# Editing a minibinder against calmodulin from Vitrella brassicaformis

The binder covers a largely helical surface in the C-terminal half of calmodulin from Vitrella brassicaformis, where a hydrophobic patch is bordered by charged side chains and loops.

Target sequence: MASAAAAGLSEIVQKQSVEAFKLLDRGSTGMLTAYQIAVAMRSLGHDLADEELDEVIQEYDVHVRGGINLDDFLSLVAKKEENTAEYEKLVHAFQVLDKDGNGFVSKERLKELMTTVGDKYTEGEFDELISEVKISSDGMLDYRELVHLLLRRGD

Starting design, a 93-residue minibinder: MSKKKLSDEEVEEEARRILRKMAEKAKSKEDREFFEKLAKMDGKHLRKAYELMREYKEKSKNSKKRKKLIPQIQFIGGLQELANKFEEEEENE

A model of the two together, with the target as the first chain:
Amino acid sequence: MASAAAAGLSEIVQKQSVEAFKLLDRGSTGMLTAYQIAVAMRSLGHDLADEELDEVIQEYDVHVRGGINLDDFLSLVAKKEENTAEYEKLVHAFQVLDKDGNGFVSKERLKELMTTVGDKYTEGEFDELISEVKISSDGMLDYRELVHLLLRRGD
Amino acid sequence: MSKKKLSDEEVEEEARRILRKMAEKAKSKEDREFFEKLAKMDGKHLRKAYELMREYKEKSKNSKKRKKLIPQIQFIGGLQELANKFEEEEENE
Repeated sequence: MASAAAAGLSEIVQKQSVEAFKLLDRGSTGMLTAYQIAVAMRSLGHDLADEELDEVIQEYDVHVRGGINLDDFLSLVAKKEENTAEYEKLVHAFQVLDKDGNGFVSKERLKELMTTVGDKYTEGEFDELISEVKISSDGMLDYRELVHLLLRRGD
Repeated sequence: MSKKKLSDEEVEEEARRILRKMAEKAKSKEDREFFEKLAKMDGKHLRKAYELMREYKEKSKNSKKRKKLIPQIQFIGGLQELANKFEEEEENE
């Protein structure tokens, strides 16, 4: 039962996840429904937005299967734990660059940084990327929003 | 990645060379001065900079499209953090 699905979890988080699953699986069916998934994830520190829950439902065919089993749940937790760690690491890198600690970075400053490192990011690709991020009237962007965009899986 | 292992001196010189090249390519005076400062660090810190360069190269091989920014930001952030630690250690000499 310690499957590849659990390979990215610490022993503590794995134990907590199993406990959360069992607690929410009130009928001992071996499955969590969509609502139960959301509650279990929240108890583990992962507050799923409605869109994130919809993604889980589609990815795991929750409506077809009637829920997800323990292995699927552990895979979901491992994925969210990895994303949280990646998020925090990348935000930290921006915080080191943000000397004033204001939570923002200049769009032009970011573009300049991207042209100094070896593999150039094209201006078109950069412009397309940041088109989804809100930019203030003085050309600043919230780098936490950018990090969320960068860590979005897919496409 | 079986490569012939470089000596500490070879790693330091390669890191210095790469950082000076980044300074030459920098588009702003601020970036040029940043990379020039990094190139003047002692050997201990230059070896750490080289490790960051290797991590960047590995991460950028596997990056796609929009995600290419991730290793770039992590690399630049790492270099800035290294520069900060170097300055702290100089104050404790």

All structures here are models, and every effect on binding is predicted from them rather than measured.

At the start, binder helix 4 lays Leu69, Ile70, Ile73 and Ile76 against the patch, which includes target Leu90, Phe94, Leu97, Met114 and Leu150. Helices 2 and 3 of the binder reach the edge, around target Arg109, Thr116 and Val117. Each step edits the best design so far, called the reference, and is compared with it.

## Step 1: Y56F and K67E

Once Y56F and K67E are made, the binder is predicted to grip the target more loosely than the reference does. In the reference, binder Tyr56 in helix 3 rests on target Val117, and Lys67 in helix 4 hydrogen-bonds to the backbone of target Leu150. Glutamate cannot donate that bond, which may matter, but the variant has no reliable pose and the missing tyrosine hydroxyl could also contribute. Neither edit is kept.

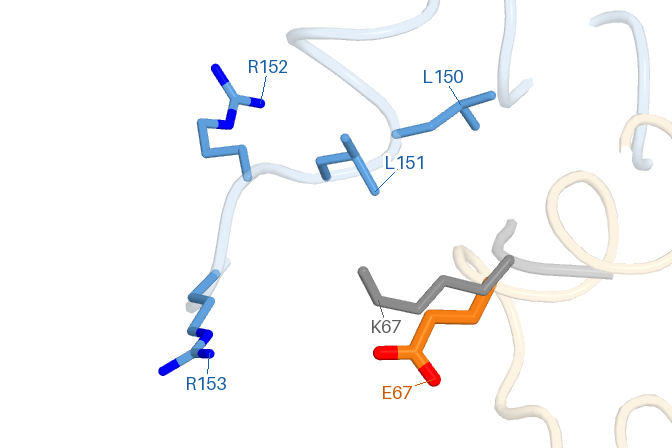
K67E near target Leu150 and Arg153, with the old side chain gray, the new one orange and target residues blue. Each close-up shows one of several predicted models, with close polar atoms joined by dashes; the text follows the consensus of the predictions, so the two can differ.

## Step 2: S60W and I73H

As a result of S60W and I73H, predicted affinity decreases sharply. Binder Ser60 in helix 3 only grazes target Asp119, whereas Ile73 in helix 4 sits against target Leu90, Phe94 and Met114. The variant cannot be placed with confidence. A polar histidine plausibly suits that oily site poorly, although the bulky tryptophan may share the blame. Both edits are dropped.

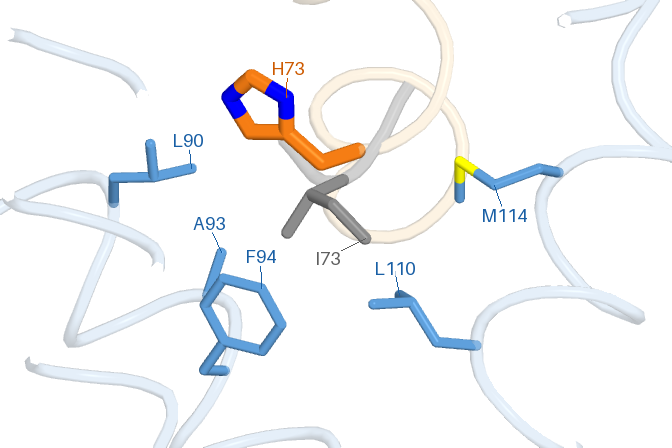
I73H, with the variant laid onto the earlier design's pose, near target Leu90, Phe94 and Met114.

## Step 3: E30Y, L69A and I70F

With E30Y, L69A and I70F, the binder ends up binding worse in the prediction. Binder Glu30 in helix 2 has only marginal contact with target Arg109. In helix 4, Leu69 lies among target Met114, Tyr121, Leu129 and Leu150, and Ile70 meets Leu90 and Leu150. Alanine might leave a cavity and phenylalanine might crowd its neighbours, but no dependable pose emerges and the edits cannot be separated. The reference stands.

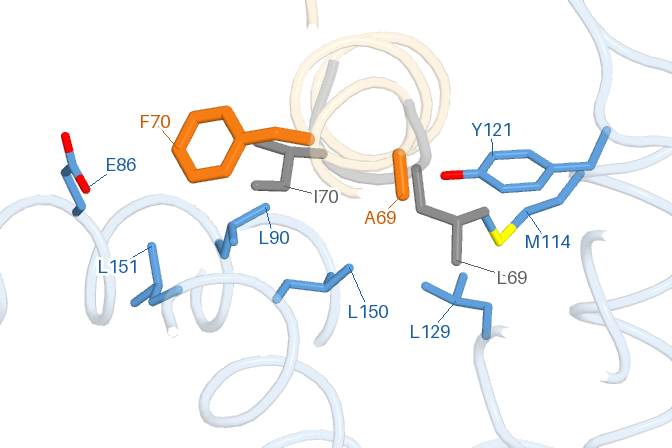
L69A and I70F among target Leu90, Met114, Tyr121, Leu129 and Leu150.

## Step 4: L69M

The L69M variant is predicted to form a tighter complex with the target than the reference does. Binder Met69 retains the leucine's partners, additionally reaches target Phe126 and Leu146, and forms a backbone hydrogen bond to Tyr121. Its longer, unbranched side chain probably threads deeper into the pocket. Elsewhere, binder Tyr56 shifts from target Val117 to Gly118 and the backbone of Asp119. L69M is carried forward.

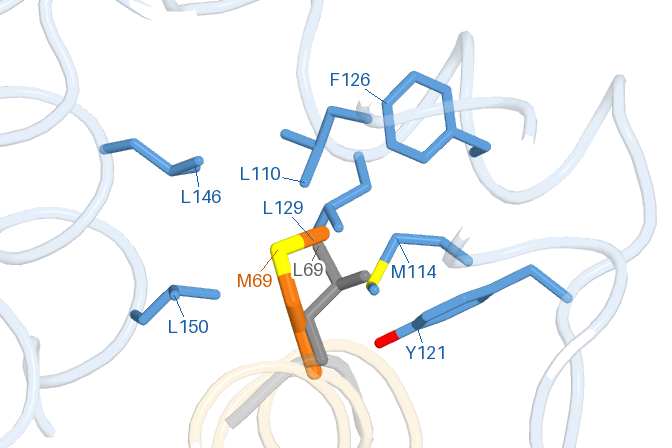
L69M among target Met114, Tyr121, Phe126, Leu129, Leu146 and Leu150.

## Step 5: M22Q and M69K

Following M22Q and M69K, the modelled complex is about equally stable. Binder Met22 in helix 1 hardly reaches target Val117, while Gln22 packs against it and hydrogen-bonds to the backbone of Thr116. Binder Lys69 keeps much of the pocket contact, presumably through its flexible hydrocarbon stem, but loses target Phe126, Leu146 and the bond to Tyr121. A gain at one site may offset a loss at the other. Neither edit is retained.

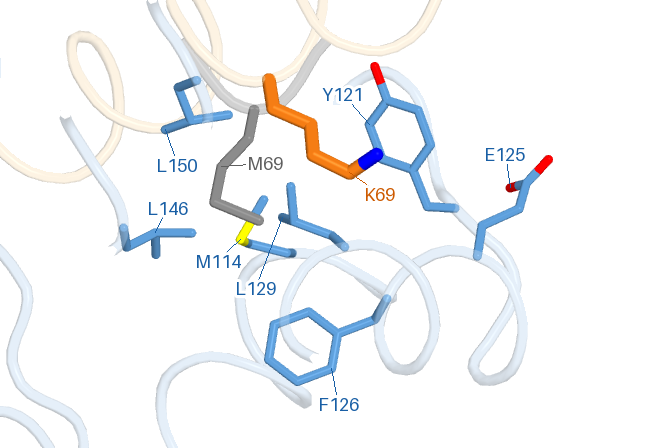
M69K among target Met114, Tyr121, Glu125, Leu129 and Leu150.

## Step 6: K64G

Once K64G is made, the binder is expected to hold the target more tightly than the reference does. Binder position 64 lies in the loop before helix 4 and makes no lasting target contact as either residue, so direct contacts do not explain the gain. Glycine allows backbone angles that lysine disfavors and may help the helix settle, which would fit a new contact between binder Gln72 and target Tyr121. The variant becomes the reference.

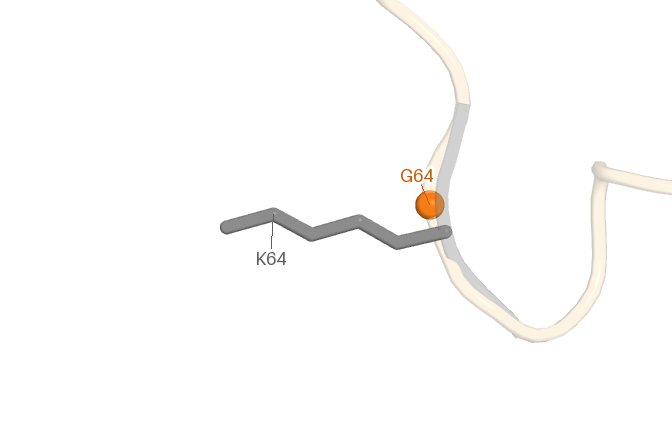
K64G, with no target residue close enough to be drawn.

## Step 7: R66N and F75L

As a result of R66N and F75L, both in helix 4, computed affinity decreases. Binder Arg66 packs against target Leu129 and makes a backbone hydrogen bond to Tyr121, though it lies near the like-charged Arg152. Asn66 touches only target Arg153. Binder position 75 contacts target Val117 as either phenylalanine or leucine. Losing the Leu129 contact or shrinking the side chain over Val117 could each be costly, and both edits are discarded.

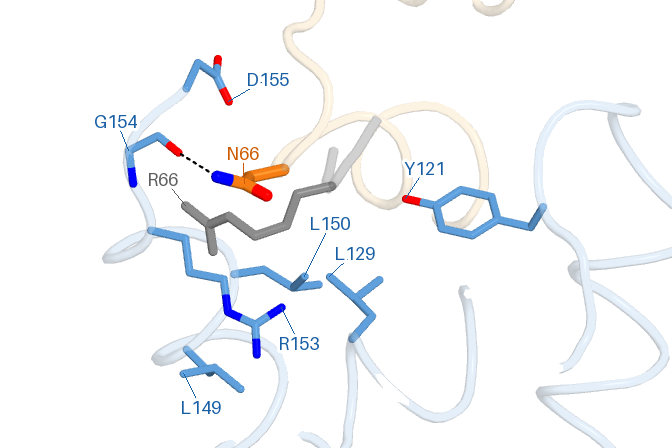
R66N near target Tyr121, Leu129 and Arg153.

## Step 8: M22W and R66V

With M22W and R66V, the binder is predicted to end up binding better. Binder Met22 has no persistent contact in the reference, whereas the broad ring of Trp22 covers target Thr116 and Val117. Binder Val66 gives up the bond to target Tyr121 but, unlike asparagine, keeps Leu129 while touching Arg153. It also removes the positive charge near Arg152. Added nonpolar packing is a plausible cause, though neither edit is isolated. Both are carried forward.

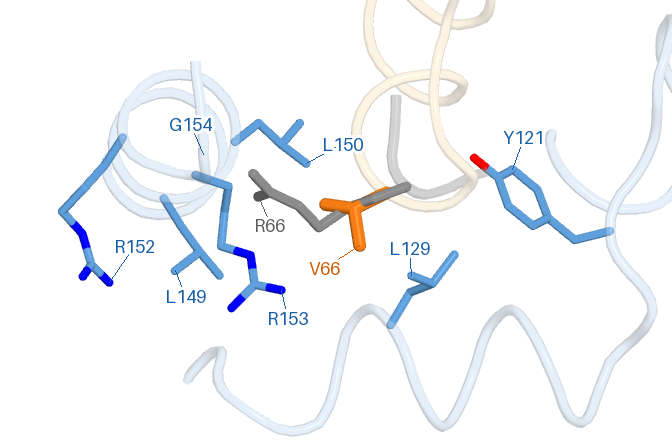
R66V near target Leu129, Arg152 and Arg153.

## Step 9: S28E, K57H and Q74E

The complex carrying S28E, K57H and Q74E is computed to be tighter than that of the reference. In helix 4, binder Gln74 lies against target Leu90, while Glu74 instead forms a salt bridge with Lys89. At binder loop position 28, glutamate keeps the backbone hydrogen bond to target Glu112 and replaces the serine's side-chain bond with packing. Binder position 57 in helix 3 has no stable contact before or after. The charge pairing is an attractive explanation, but credit belongs to the set, which is kept whole.

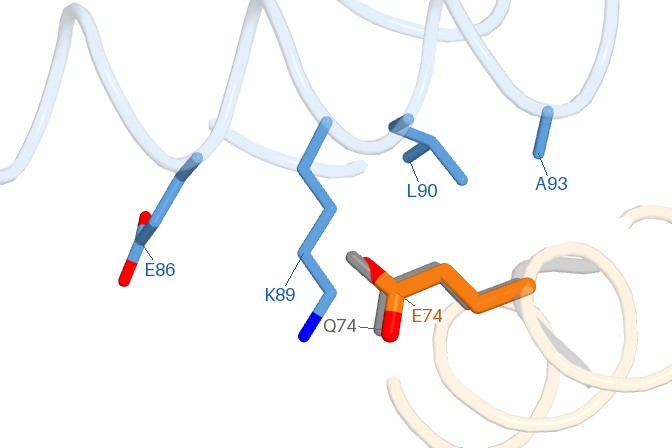
Q74E near target Glu86, Lys89 and Leu90.

## Step 10: F34M

Following F34M, the complex is predicted to be about as stable as before. Binder Phe34 in helix 2 just brushes target Arg109, and Met34 makes no consistent contact. Nearby, binder Glu28 and Asp31 move their packing from target Glu112 to Arg109. The position appears to contribute little to the interface, and the reference is unchanged.

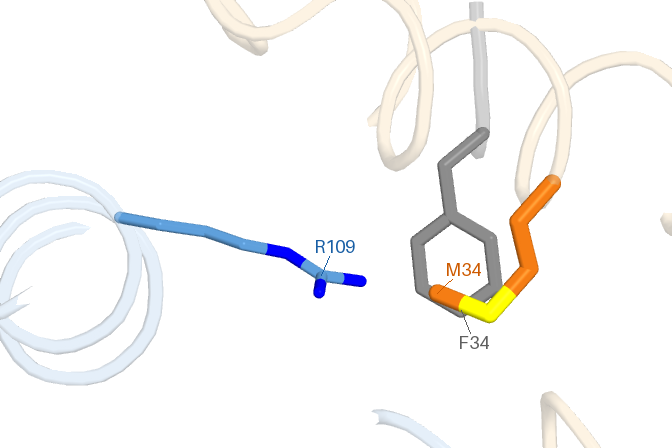
F34M beside target Arg109.

## Step 11: I76L

Once I76L is made, the binder is expected to grip the target about as tightly as the reference does. Binder Leu76 in helix 4 keeps target Leu113 and Val117 but loses the isoleucine's contact with Leu97. The salt bridge from binder Glu74 to target Lys89 also disappears, so it may not be essential. The site seems to accept either of these similar aliphatic side chains. Ile76 stays.

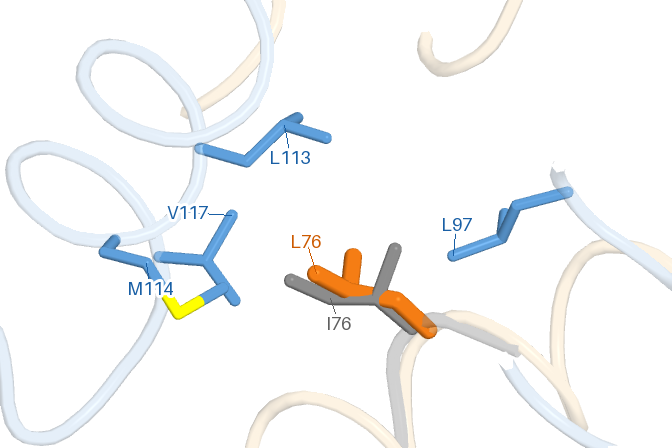
I76L among target Leu97, Leu113, Met114 and Val117.

## Step 12: E28D

As a result of E28D, predicted affinity falls steeply. Binder Asp28 preserves the backbone hydrogen bond to target Glu112, but loses the packing and brings its negative charge close to that glutamate. Repulsion is a likely cause, since the original serine is uncharged and the longer Glu28 can presumably hold its carboxylate away. Binder Glu30 also loses its packing against target Arg109, and Glu74 its salt bridge to Lys89. The edit is rejected.

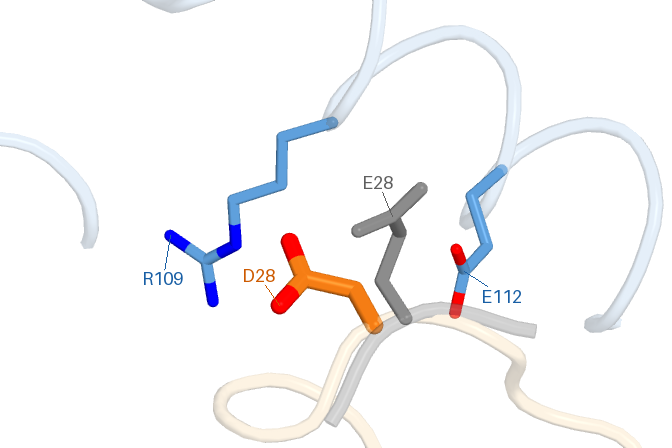
E28D near target Arg109 and Glu112.

## Step 13: S60R, I70F and Q80D

With S60R, I70F and Q80D, the binder ends up with much worse predicted binding. In the reference, binder Ser60 hydrogen-bonds to target Asp119, Ile70 contacts Leu90 and Leu150, and Gln80 in helix 4 lies over Val96 and Leu97. The variant yields no trustworthy pose, so any cause is tentative. Arginine and phenylalanine may be too large for their sites, and aspartate would put a charge beside nonpolar residues. I70F also features in step 3, but never alone. None of these edits is kept.

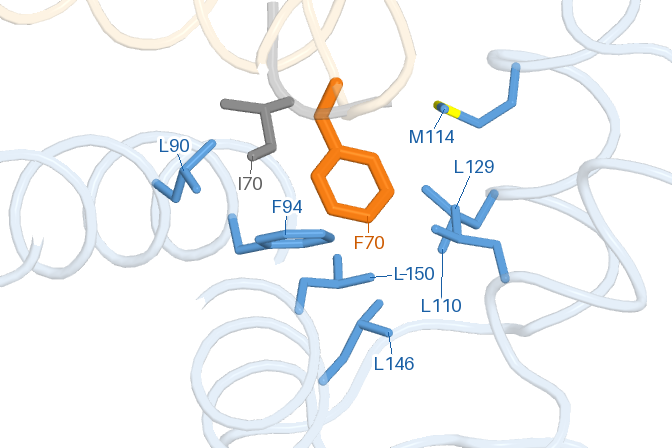
I70F among target Leu90, Phe94, Met114 and Leu150.

## Step 14: W22M and E74L

The variant with W22M and E74L is predicted to form a far looser complex than the reference does. Restoring binder Met22 removes the contact with target Thr116 and Val117. Binder Leu74 touches target Lys89 and Leu90 but cannot form a salt bridge. Binder Lys27 and Glu28 also lose their backbone hydrogen bonds to target Glu112, suggesting that this edge of the interface loosens. The share of each edit is unknown, and both are dropped.

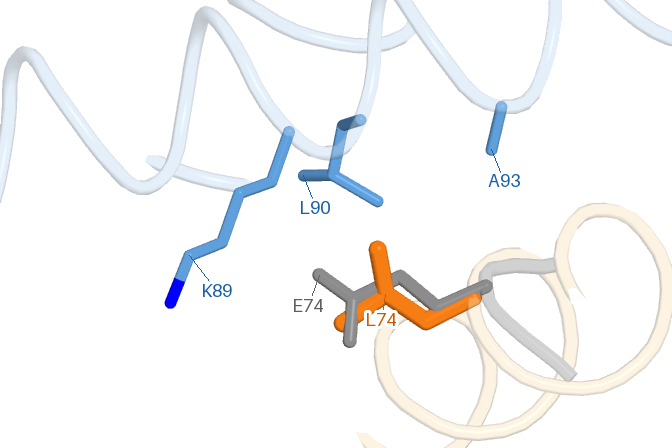
E74L near target Lys89, Leu90 and Ala93.

## Step 15: M69F

Following M69F, the modelled complex is much less stable. Binder Phe69 gains target Phe94 and Leu146 but no longer packs against Tyr121 or Phe126. Its binder neighbours lose contacts too: Lys65 with target Glu125, Val66 with Leu129, and Lys67 with the Leu150 backbone. The rigid ring probably displaces the start of helix 4 in a way that the more adaptable leucine, methionine and lysine do not. Met69 is retained.

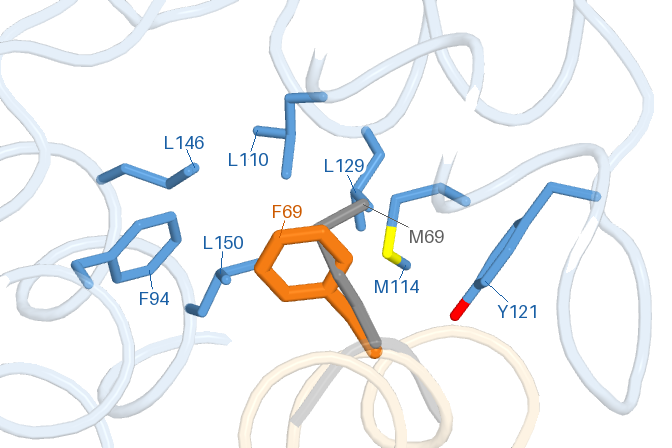
M69F among target Phe94, Met114, Tyr121, Leu129 and Leu146.

## The best design

The best design comes from step 9 and carries M22W, S28E, K57H, K64G, R66V, L69M and Q74E. It is predicted to bind far better than the starting design, and its interface is modelled with confidence.

Final sequence: MSKKKLSDEEVEEEARRILRKWAEKAKEKEDREFFEKLAKMDGKHLRKAYELMREYHEKSKNSGKVKKMIPQIEFIGGLQELANKFEEEEENE

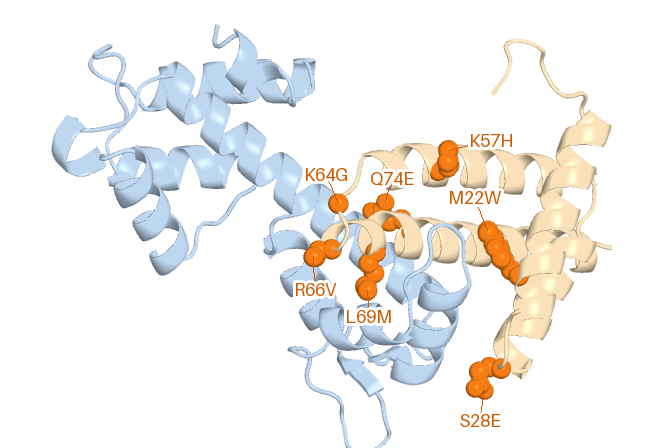
The whole final complex, with the target pale blue, the binder pale orange and side chains that differ from the start as orange spheres.

## What the target wants from a binder

The predictions favor a helix that lays nonpolar, nonaromatic side chains into the hydrophobic patch. Methionine does best at binder position 69, among target Met114, Tyr121, Phe126, Leu129 and Leu150. Isoleucines at 70 and 73 cover target Leu90, Phe94 and Leu150, and either isoleucine or leucine serves at 76. Glycine is favored at binder position 64, in the preceding loop.

At the rim, the favored binder has tryptophan at 22 over target Thr116 and Val117, valine at 66 against Leu129, and glutamate at 74 opposite Lys89, although each is supported only in combination with other edits. It also retains hydrogen-bond donors at 60 and 67, facing target Asp119 and the Leu150 backbone.

The clearest things to avoid in the binder are phenylalanine at 69 and aspartate at 28, beside target Glu112. With less certainty, the predictions also disfavor alanine at 69, phenylalanine at 70, histidine at 73, aspartate at 80 and large side chains at 60.